The nanobody in this run started out covering a largely hydrophobic patch on a STAS/SEC14 domain-containing protein from Rhizobium, where aromatic and methionine side chains lay beside a few polar groups.

The target: MFTLLTDLPSAVLGFEARGKFTAADYETVLMPAMDAAIKNGPVNLLFVLPEGFHGMELKALRDDLAFGLKHFHDFRKFAFVTDDEAMAALTRNFAFMIPAEMQVFAMAERDRAVSWLQA

The starting nanobody, numbered sequentially along the chain: QVQLVESGGGLVQAGGSLRLSCVVSGSIFSDNVMGWYRQAPGKQRELVAAIRSDGRTGYVDSVKGRFTISKDNAKKTVYLQMNSLKPEDTADYFCNLMDLRAPGGDVWGQGTQVTVSS

A model of the two together, with the target as the first chain:
């Protein structure tokens, strides 16, 4: 379940993700919001996972790959906010693979993540 | 047209070693990431190790200290040295090339099977 976050600075596109990722999450929430945001240049993306990562549907995996391929160079900064240590370690270990700046923040550090995305 | 051909898989006893090779045919762009992924029966394909064109490397925690990714640019080859193998490492291993200038042009090999017996 992706929910678009409000009350963020206009330079930040943010989502909260709970449970398993579905195709509807990508097709009805993520993709439309990203298509709108890229009109103003590269996007600063915030992803908050209060429950960590719980997998995704097979169709959602295809949509995630299609989204990544379409927007690979449209990201400026990418912040994950999670207390899931396995996900945090994976992200840090492989952050160098992405042409955007990427960081992981604890749930208590959400405001720092928003500030970092604007820097 | 870029193609990837893996080799070096096989059957090995626990505690043993294997070296996987991935040979790239075709043109390689200057900014790229090559990686090794694995897929055990009934599981999703997972990233194991990656190397970027500037030499930076990363590993999943379960293989750190045991596996080493490296490359030989002259031979257009990426290697995965796998030491201290465990039955849990049993999987099909796939090489991937990601062109950071043209995402969506990911290239996959056909895979090489690694089986670790206890």
């Amino acid at each position: 379940m992706f929910t678009l976050l409000t009350d963020l600075p206009s330079a930040v596109l943010g989502f909260e993700a709970r449970g398993k990722f579905t195709a509807a999450d990508y097709e009805t929430v993520l993709m439309p919001a990203m298509d709108a945001a890229i009109k103003n240049g590269p996007v600063n993306l915030l992803f908050v996972l209060p429950e960590g990562f719980h997998g995704m549907e097979l169709k959602a995996l295809r949509d995630d790959l299609a989204f990544g391929l379409k927007h690979f160079h449209d990201f400026r900064k990418f912040a994950f906010v999670t207390d899931d240590e396995a996900m945090a370690a994976l992200t840090r270990n492989f952050a160098f693979m992405i042409p955007a700046e990427m960081q992981v923040f604890a749930m208590a550090e959400r405001d720092r993540a928003v500030s970092w995305l604007q820097a | 047209q870029v193609q990837l051909v893996e080799s070096g898989g096989g059957l090995v006893q626990a505690g043993g070693s294997l070296r996987l090779s991935c040979v790239v045919s075709g043109s390689i762009f200057s900014d790229n990431v090559m990686g090794w992924y694995r897929q055990a029966p009934g599981k999703q394909r997972e990233l194991v190790a990656a190397i970027r064109s500037d030499g930076r490397t990363g590993y999943v925690d379960s293989v750190k200290g045991r596996f080493t990714i490296s490359k030989d640019n002259a031979k257009k080859t990426v290697y995965l040295q796998m030491n201290s193998l465990k039955p849990e490492d049993t999987a099909d291993y796939f090489c991937n090339l990601m062109d950071l200038r043209a995402p969506g042009g990911d290239v996959w090999g056909q895979g090489t099977q690694v089986t670790v017996s206890s």

The nanobody's CDR1, CDR2 and framework met the target's helical N93, F94, F96 and M97, while CDR3 reached F72 and H73. All structures and binding changes here were computed, not measured. Each variant was built on the running best, and its swaps were kept only if it came out ahead.

## Variant 1: R52W, G58W

In the binder's CDR2, R52 lay against target F96 and hydrogen-bonded to its backbone, while G58 grazed target N93, F94 and F96. In the prediction, the two tryptophans appeared highly detrimental to binding. No reliable pose emerged. Lost hydrogen bonding or crowding could have been responsible.

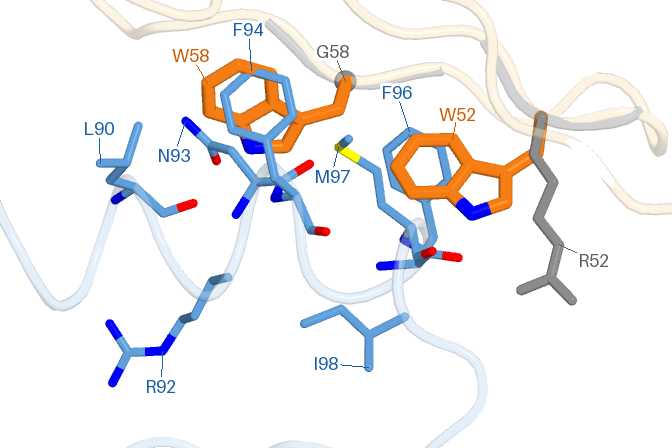
R52W and G58W overlaid on the earlier pose near N93, F94 and F96, with old side chains gray, new ones orange and target residues blue. The close-ups each come from a single predicted structure, whose polar contacts are dashed; the description keeps to bonds found in a majority of the models.

## Variant 2: G58N, P103T

Binder G58 sat beside the target helix, and P103 in CDR3 brushed target L69. Predicted binding deteriorated sharply versus the running best, and the placement became uncertain. Glycine and proline both shape backbones, so either loop may have been disturbed.

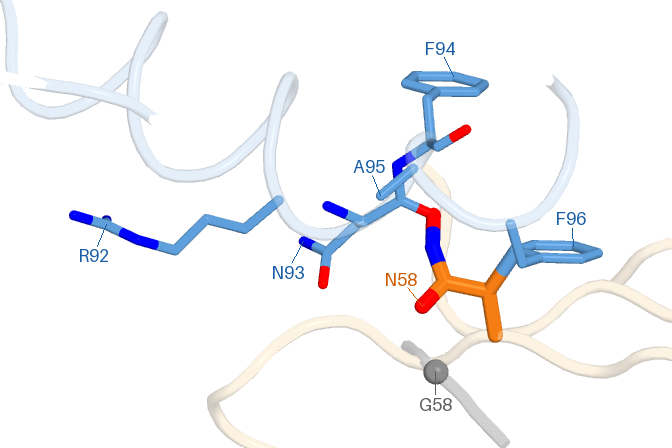
G58N beside target N93, F94 and F96.

## Variant 3: L100I, G104A

In CDR3, L100 rested on target F72 and made a backbone hydrogen bond to H73, and G104 skimmed L69. Modelled affinity after these swaps stood far below that of the running best. With no dependable pose, contacts could not explain why such modest swaps cost so much.

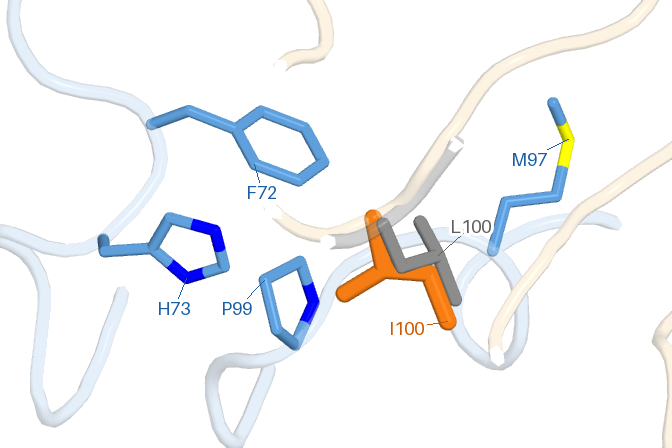
L100I overlaid on the earlier pose near target F72 and H73.

## Variant 4: L100R, P103S

These swaps replaced the leucine on target F72 and the proline near L69. The variant showed reduced predicted binding and could not be placed reliably. A charged arginine may have suited that greasy spot poorly, though serine could also have loosened the loop.

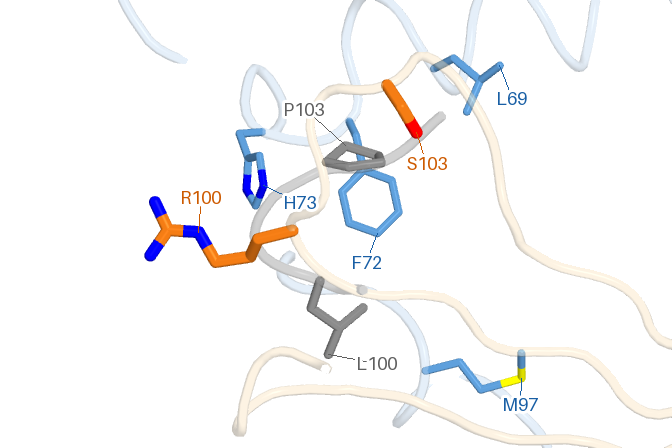
L100R and P103S overlaid on the earlier pose near target L69, F72 and H73.

## Variant 5: L100I, G104H

Isoleucine again replaced the binder's contact with F72, now with histidine at the glycine bordering L69. The pair appeared detrimental to computed binding, though less so than variant 3. The pose was unresolved, leaving no explanation for why histidine fared better than alanine.

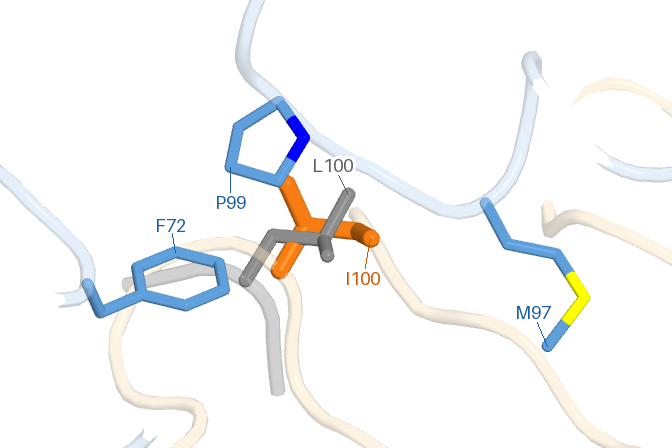
L100I with target F72, M97 and P99.

## Variant 6: G58N, Y59N

Binder G58 lightly touched the target helix, and the backbone of Y59 hydrogen-bonded to target N93. Predicted binding fell steeply from the running best, with no settled pose. A backbone bond needs no particular side chain, so altered CDR2 shape was one plausible cause.

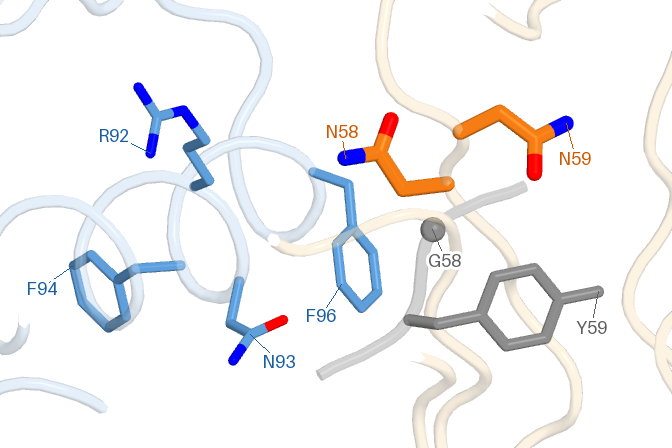
G58N and Y59N near target N93, F94 and F96.

## Variant 7: D54E, P103S

D54 in CDR2 had no lasting target contact, and P103 only just reached L69. Expected affinity stood well below that of the running best, and the docking was unreliable. Since D54E kept its charge, suspicion fell on losing proline's rigidity, although neither swap was tested alone.

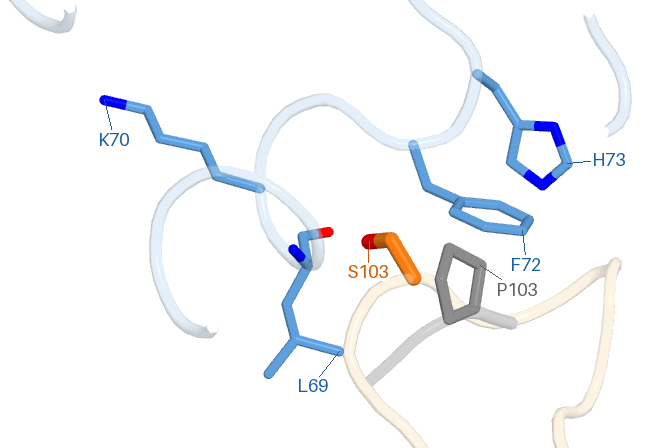
P103S overlaid on the earlier pose near target L69 and K70.

## Variant 8: G58M, R101S, G104M

All three original residues made glancing contacts: G58 with the target helix, R101 with H73 and G104 with L69. The variant showed greatly reduced binding in the model and no trustworthy pose. Methionine may have been too bulky where glycines had been.

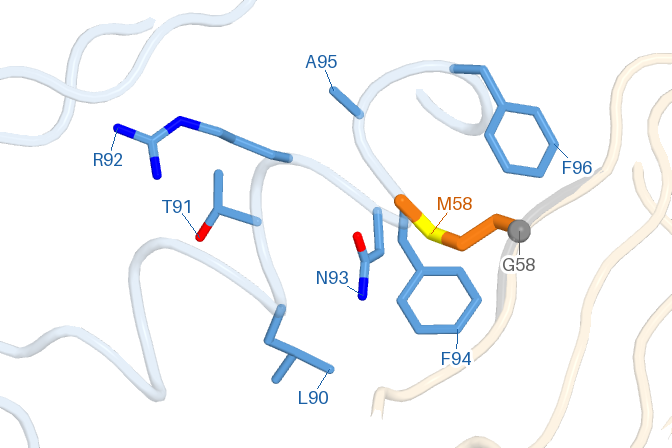
G58M overlaid on the earlier pose near target N93, F94 and F96.

## Variant 9: V33L, T57S, L100V

V33 in CDR1 pressed against target M97, T57 in CDR2 grazed F96, and L100 met F72. The trio appeared harmful to predicted binding, and the pose was uncertain. Both hydrophobic positions stayed hydrophobic, suggesting that side-chain shape mattered too.

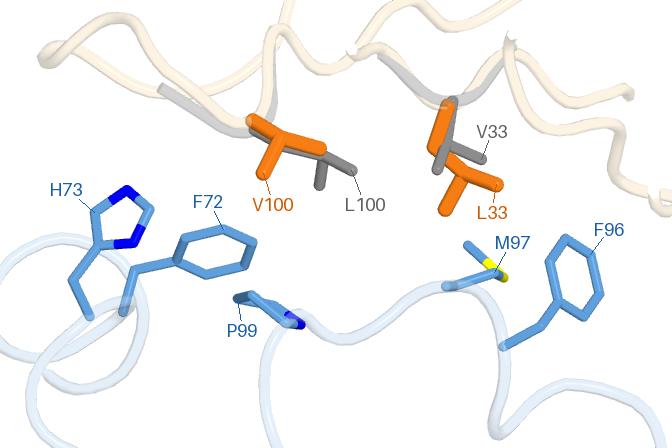
L100V and V33L overlaid on the earlier pose near target F72 and M97.

## Variant 10: Y59D, P103M

Binder Y59 had bonded to N93 through its backbone, and P103 lay at the edge of L69. Computed binding deteriorated badly versus the running best. No clear pose formed, perhaps because the tyrosine ring or the proline had helped hold the binder in shape.

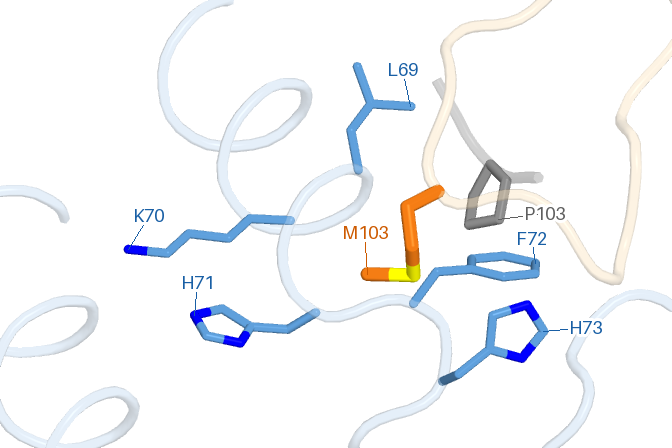
P103M overlaid on the earlier pose near target L69, K70 and F72.

## Variant 11: G58S, P103W

A small side chain replaced the glycine beside the target helix, and a large one replaced the proline by L69. Predicted affinity stood far below that of the running best, without a credible pose. Even serine may have been too much at position 58, though tryptophan confounded the test.

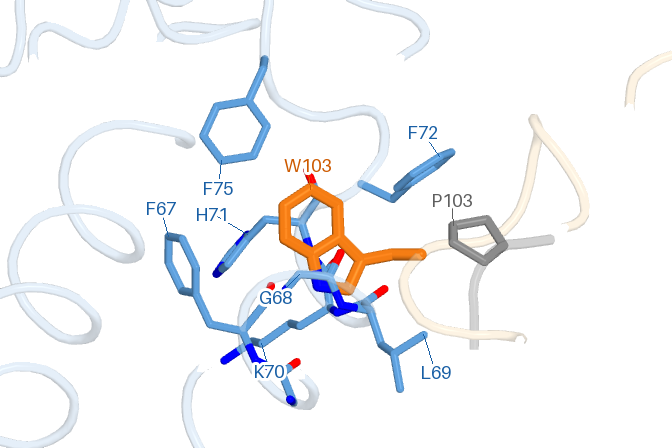
P103W overlaid on the earlier pose near target A66, L69 and K70.

## Variant 12: G58M, Y59G, P103L

This variant changed the CDR2 pair facing N93 and the proline brushing L69. It showed much weaker predicted binding and no firm placement. Every variant altering these positions had lost ground, hinting at structural roles for the original residues.

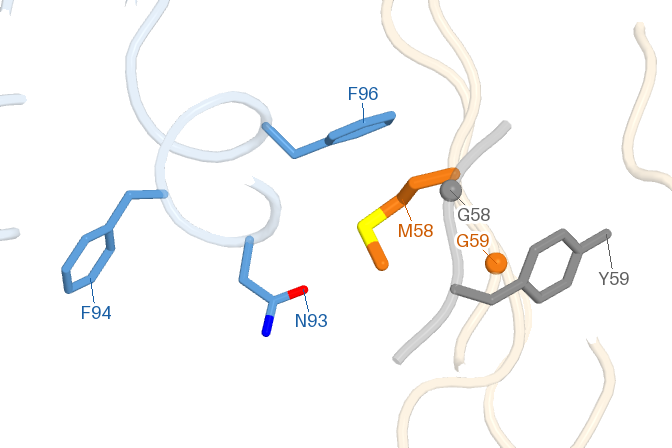
G58M and Y59G near target N93, F94 and F96.

## Variant 13: V33L, I51Y, R56W

Binder V33 contacted target M97, while in CDR2 I51 skimmed F96 and R56 lay against it. The swaps appeared strongly detrimental to modelled binding. The pose was indeterminate, and two new rings may have crowded CDR2. The starting nanobody remained the running best.

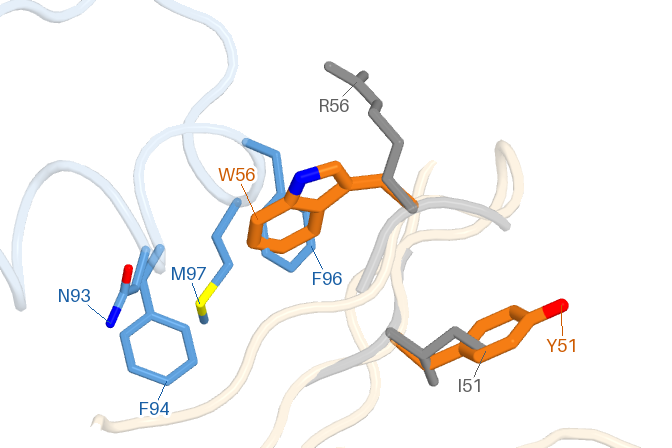
R56W and I51Y overlaid on the earlier pose near target F96 and M97.

## Variant 14: V33I, T57Y, R101G

V33 sat on target M97, T57 had slight contact with F96, and R101 brushed H73. Predicted binding improved greatly over the running best, and all three swaps were carried forward.

I33 still met M97, Y57 only grazed F96, and G101 had no steady contact. Larger changes came in the binder's framework: Y37 gained contact with target L61, and R45 with L58 and L61. Meanwhile, binder L47 and A50 lost contact with M97. Isoleucine kept valine's branching near the backbone, which leucine lacks, and glycine may have let CDR3 relax so the framework could reach these leucines. No swap could be credited alone.

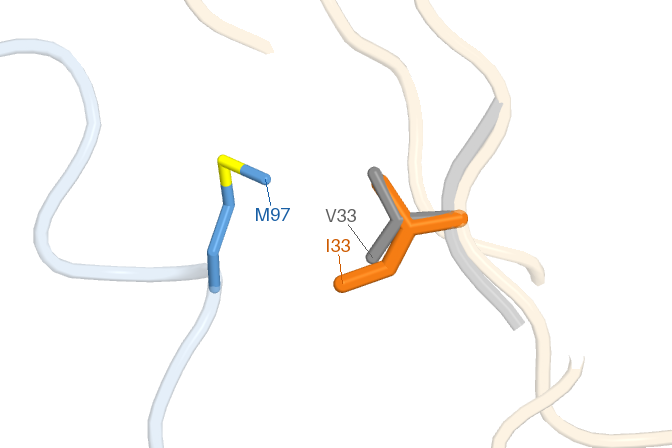
V33I beside target M97, with the old binder laid onto the new pose.

## Variant 15: R52M, Y57T

R52 still lay on target F96 and bonded to its backbone, and Y57, which grazed F96, reverted to threonine. Computed affinity stood far below that of the new running best, with no convincing pose. Methionine cannot donate a side-chain hydrogen bond, a likely cost, though the reversion may also have mattered.

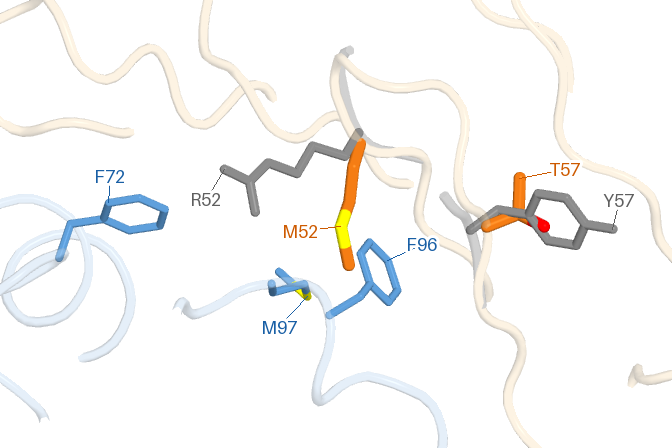
R52M and Y57T overlaid on the earlier pose near target F96 and M97.

## Variant 16: R52K, A102D

Lysine replaced the arginine bonded to F96, and aspartate replaced A102, a CDR3 residue without steady target contact. The variant showed improved predicted binding, and both swaps were kept.

K52 preserved the contact with F96 and the bond to its backbone, while D102 lightly touched L69. Unlike tryptophan or methionine, lysine shares arginine's flexible stalk and positive tip, which probably suited this site. These contacts did not reveal which swap brought the gain.

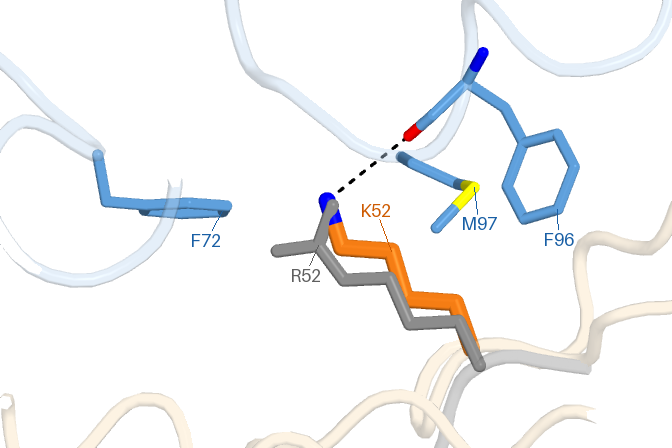
R52K with target F72, F96 and M97.

## Variant 17: R56Y, G105D

Binder R56 rested against target F96, and G105 in CDR3 skimmed L69. The pair appeared very damaging to predicted binding, gave no reliable pose and was dropped. As in variant 13, a ring may have been a poor substitute for R56, or CDR3 may have needed this glycine.

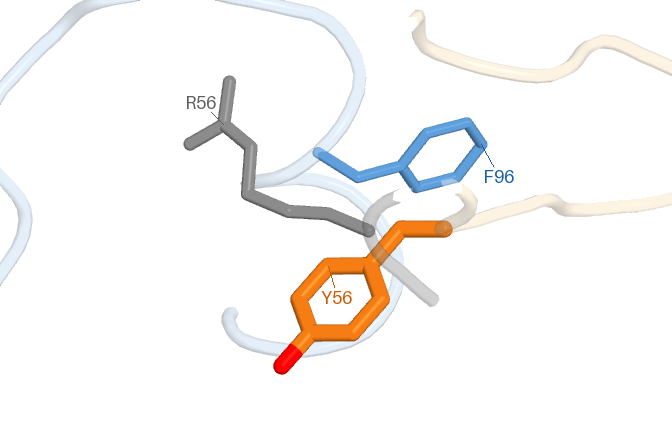
R56Y beside target F96.

## What the target favored

The best design was variant 16, carrying V33I, R52K, T57Y, R101G and A102D. It had a confidently modelled interface and far better predicted binding than the start.

Its sequence: QVQLVESGGGLVQAGGSLRLSCVVSGSIFSDNIMGWYRQAPGKQRELVAAIKSDGRYGYVDSVKGRFTISKDNAKKTVYLQMNSLKPEDTADYFCNLMDLGDPGGDVWGQGTQVTVSS

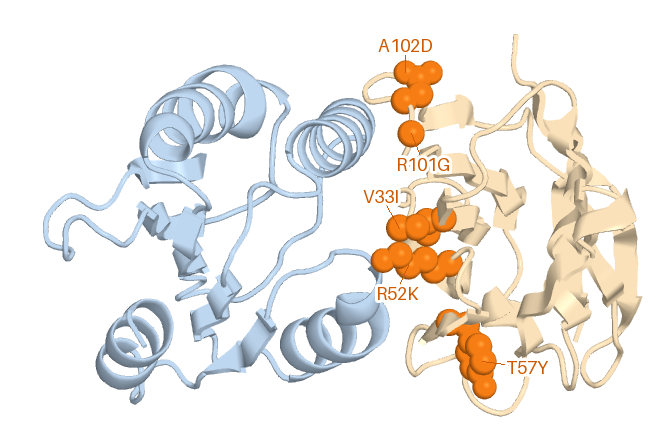
The final complex, with the target pale blue, the binder pale orange and side chains differing from the start as orange spheres.

The predictions favored broad hydrophobic coverage. Binder I33 covered target M97, L47 and A50 met F94, L100 met F72, and M98 lay on L65 and L69. Framework Y37, R45 and W108 gathered around target L61, although R45 sat near the like charge of target R62.

Polar contacts completed the site. Binder D61, K64 and the Y59 backbone hydrogen-bonded to N93, and Q44 to the backbone of M56. Around target F96, the predictions favored long, positive side chains at binder positions 52 and 56, with 52 donating a hydrogen bond.

They argued against aromatic rings at those two positions, leucine at 33, and replacing Y59, L100, P103 or the glycines at 58, 104 and 105. Because swaps always came in groups, these were tendencies rather than verdicts on single residues.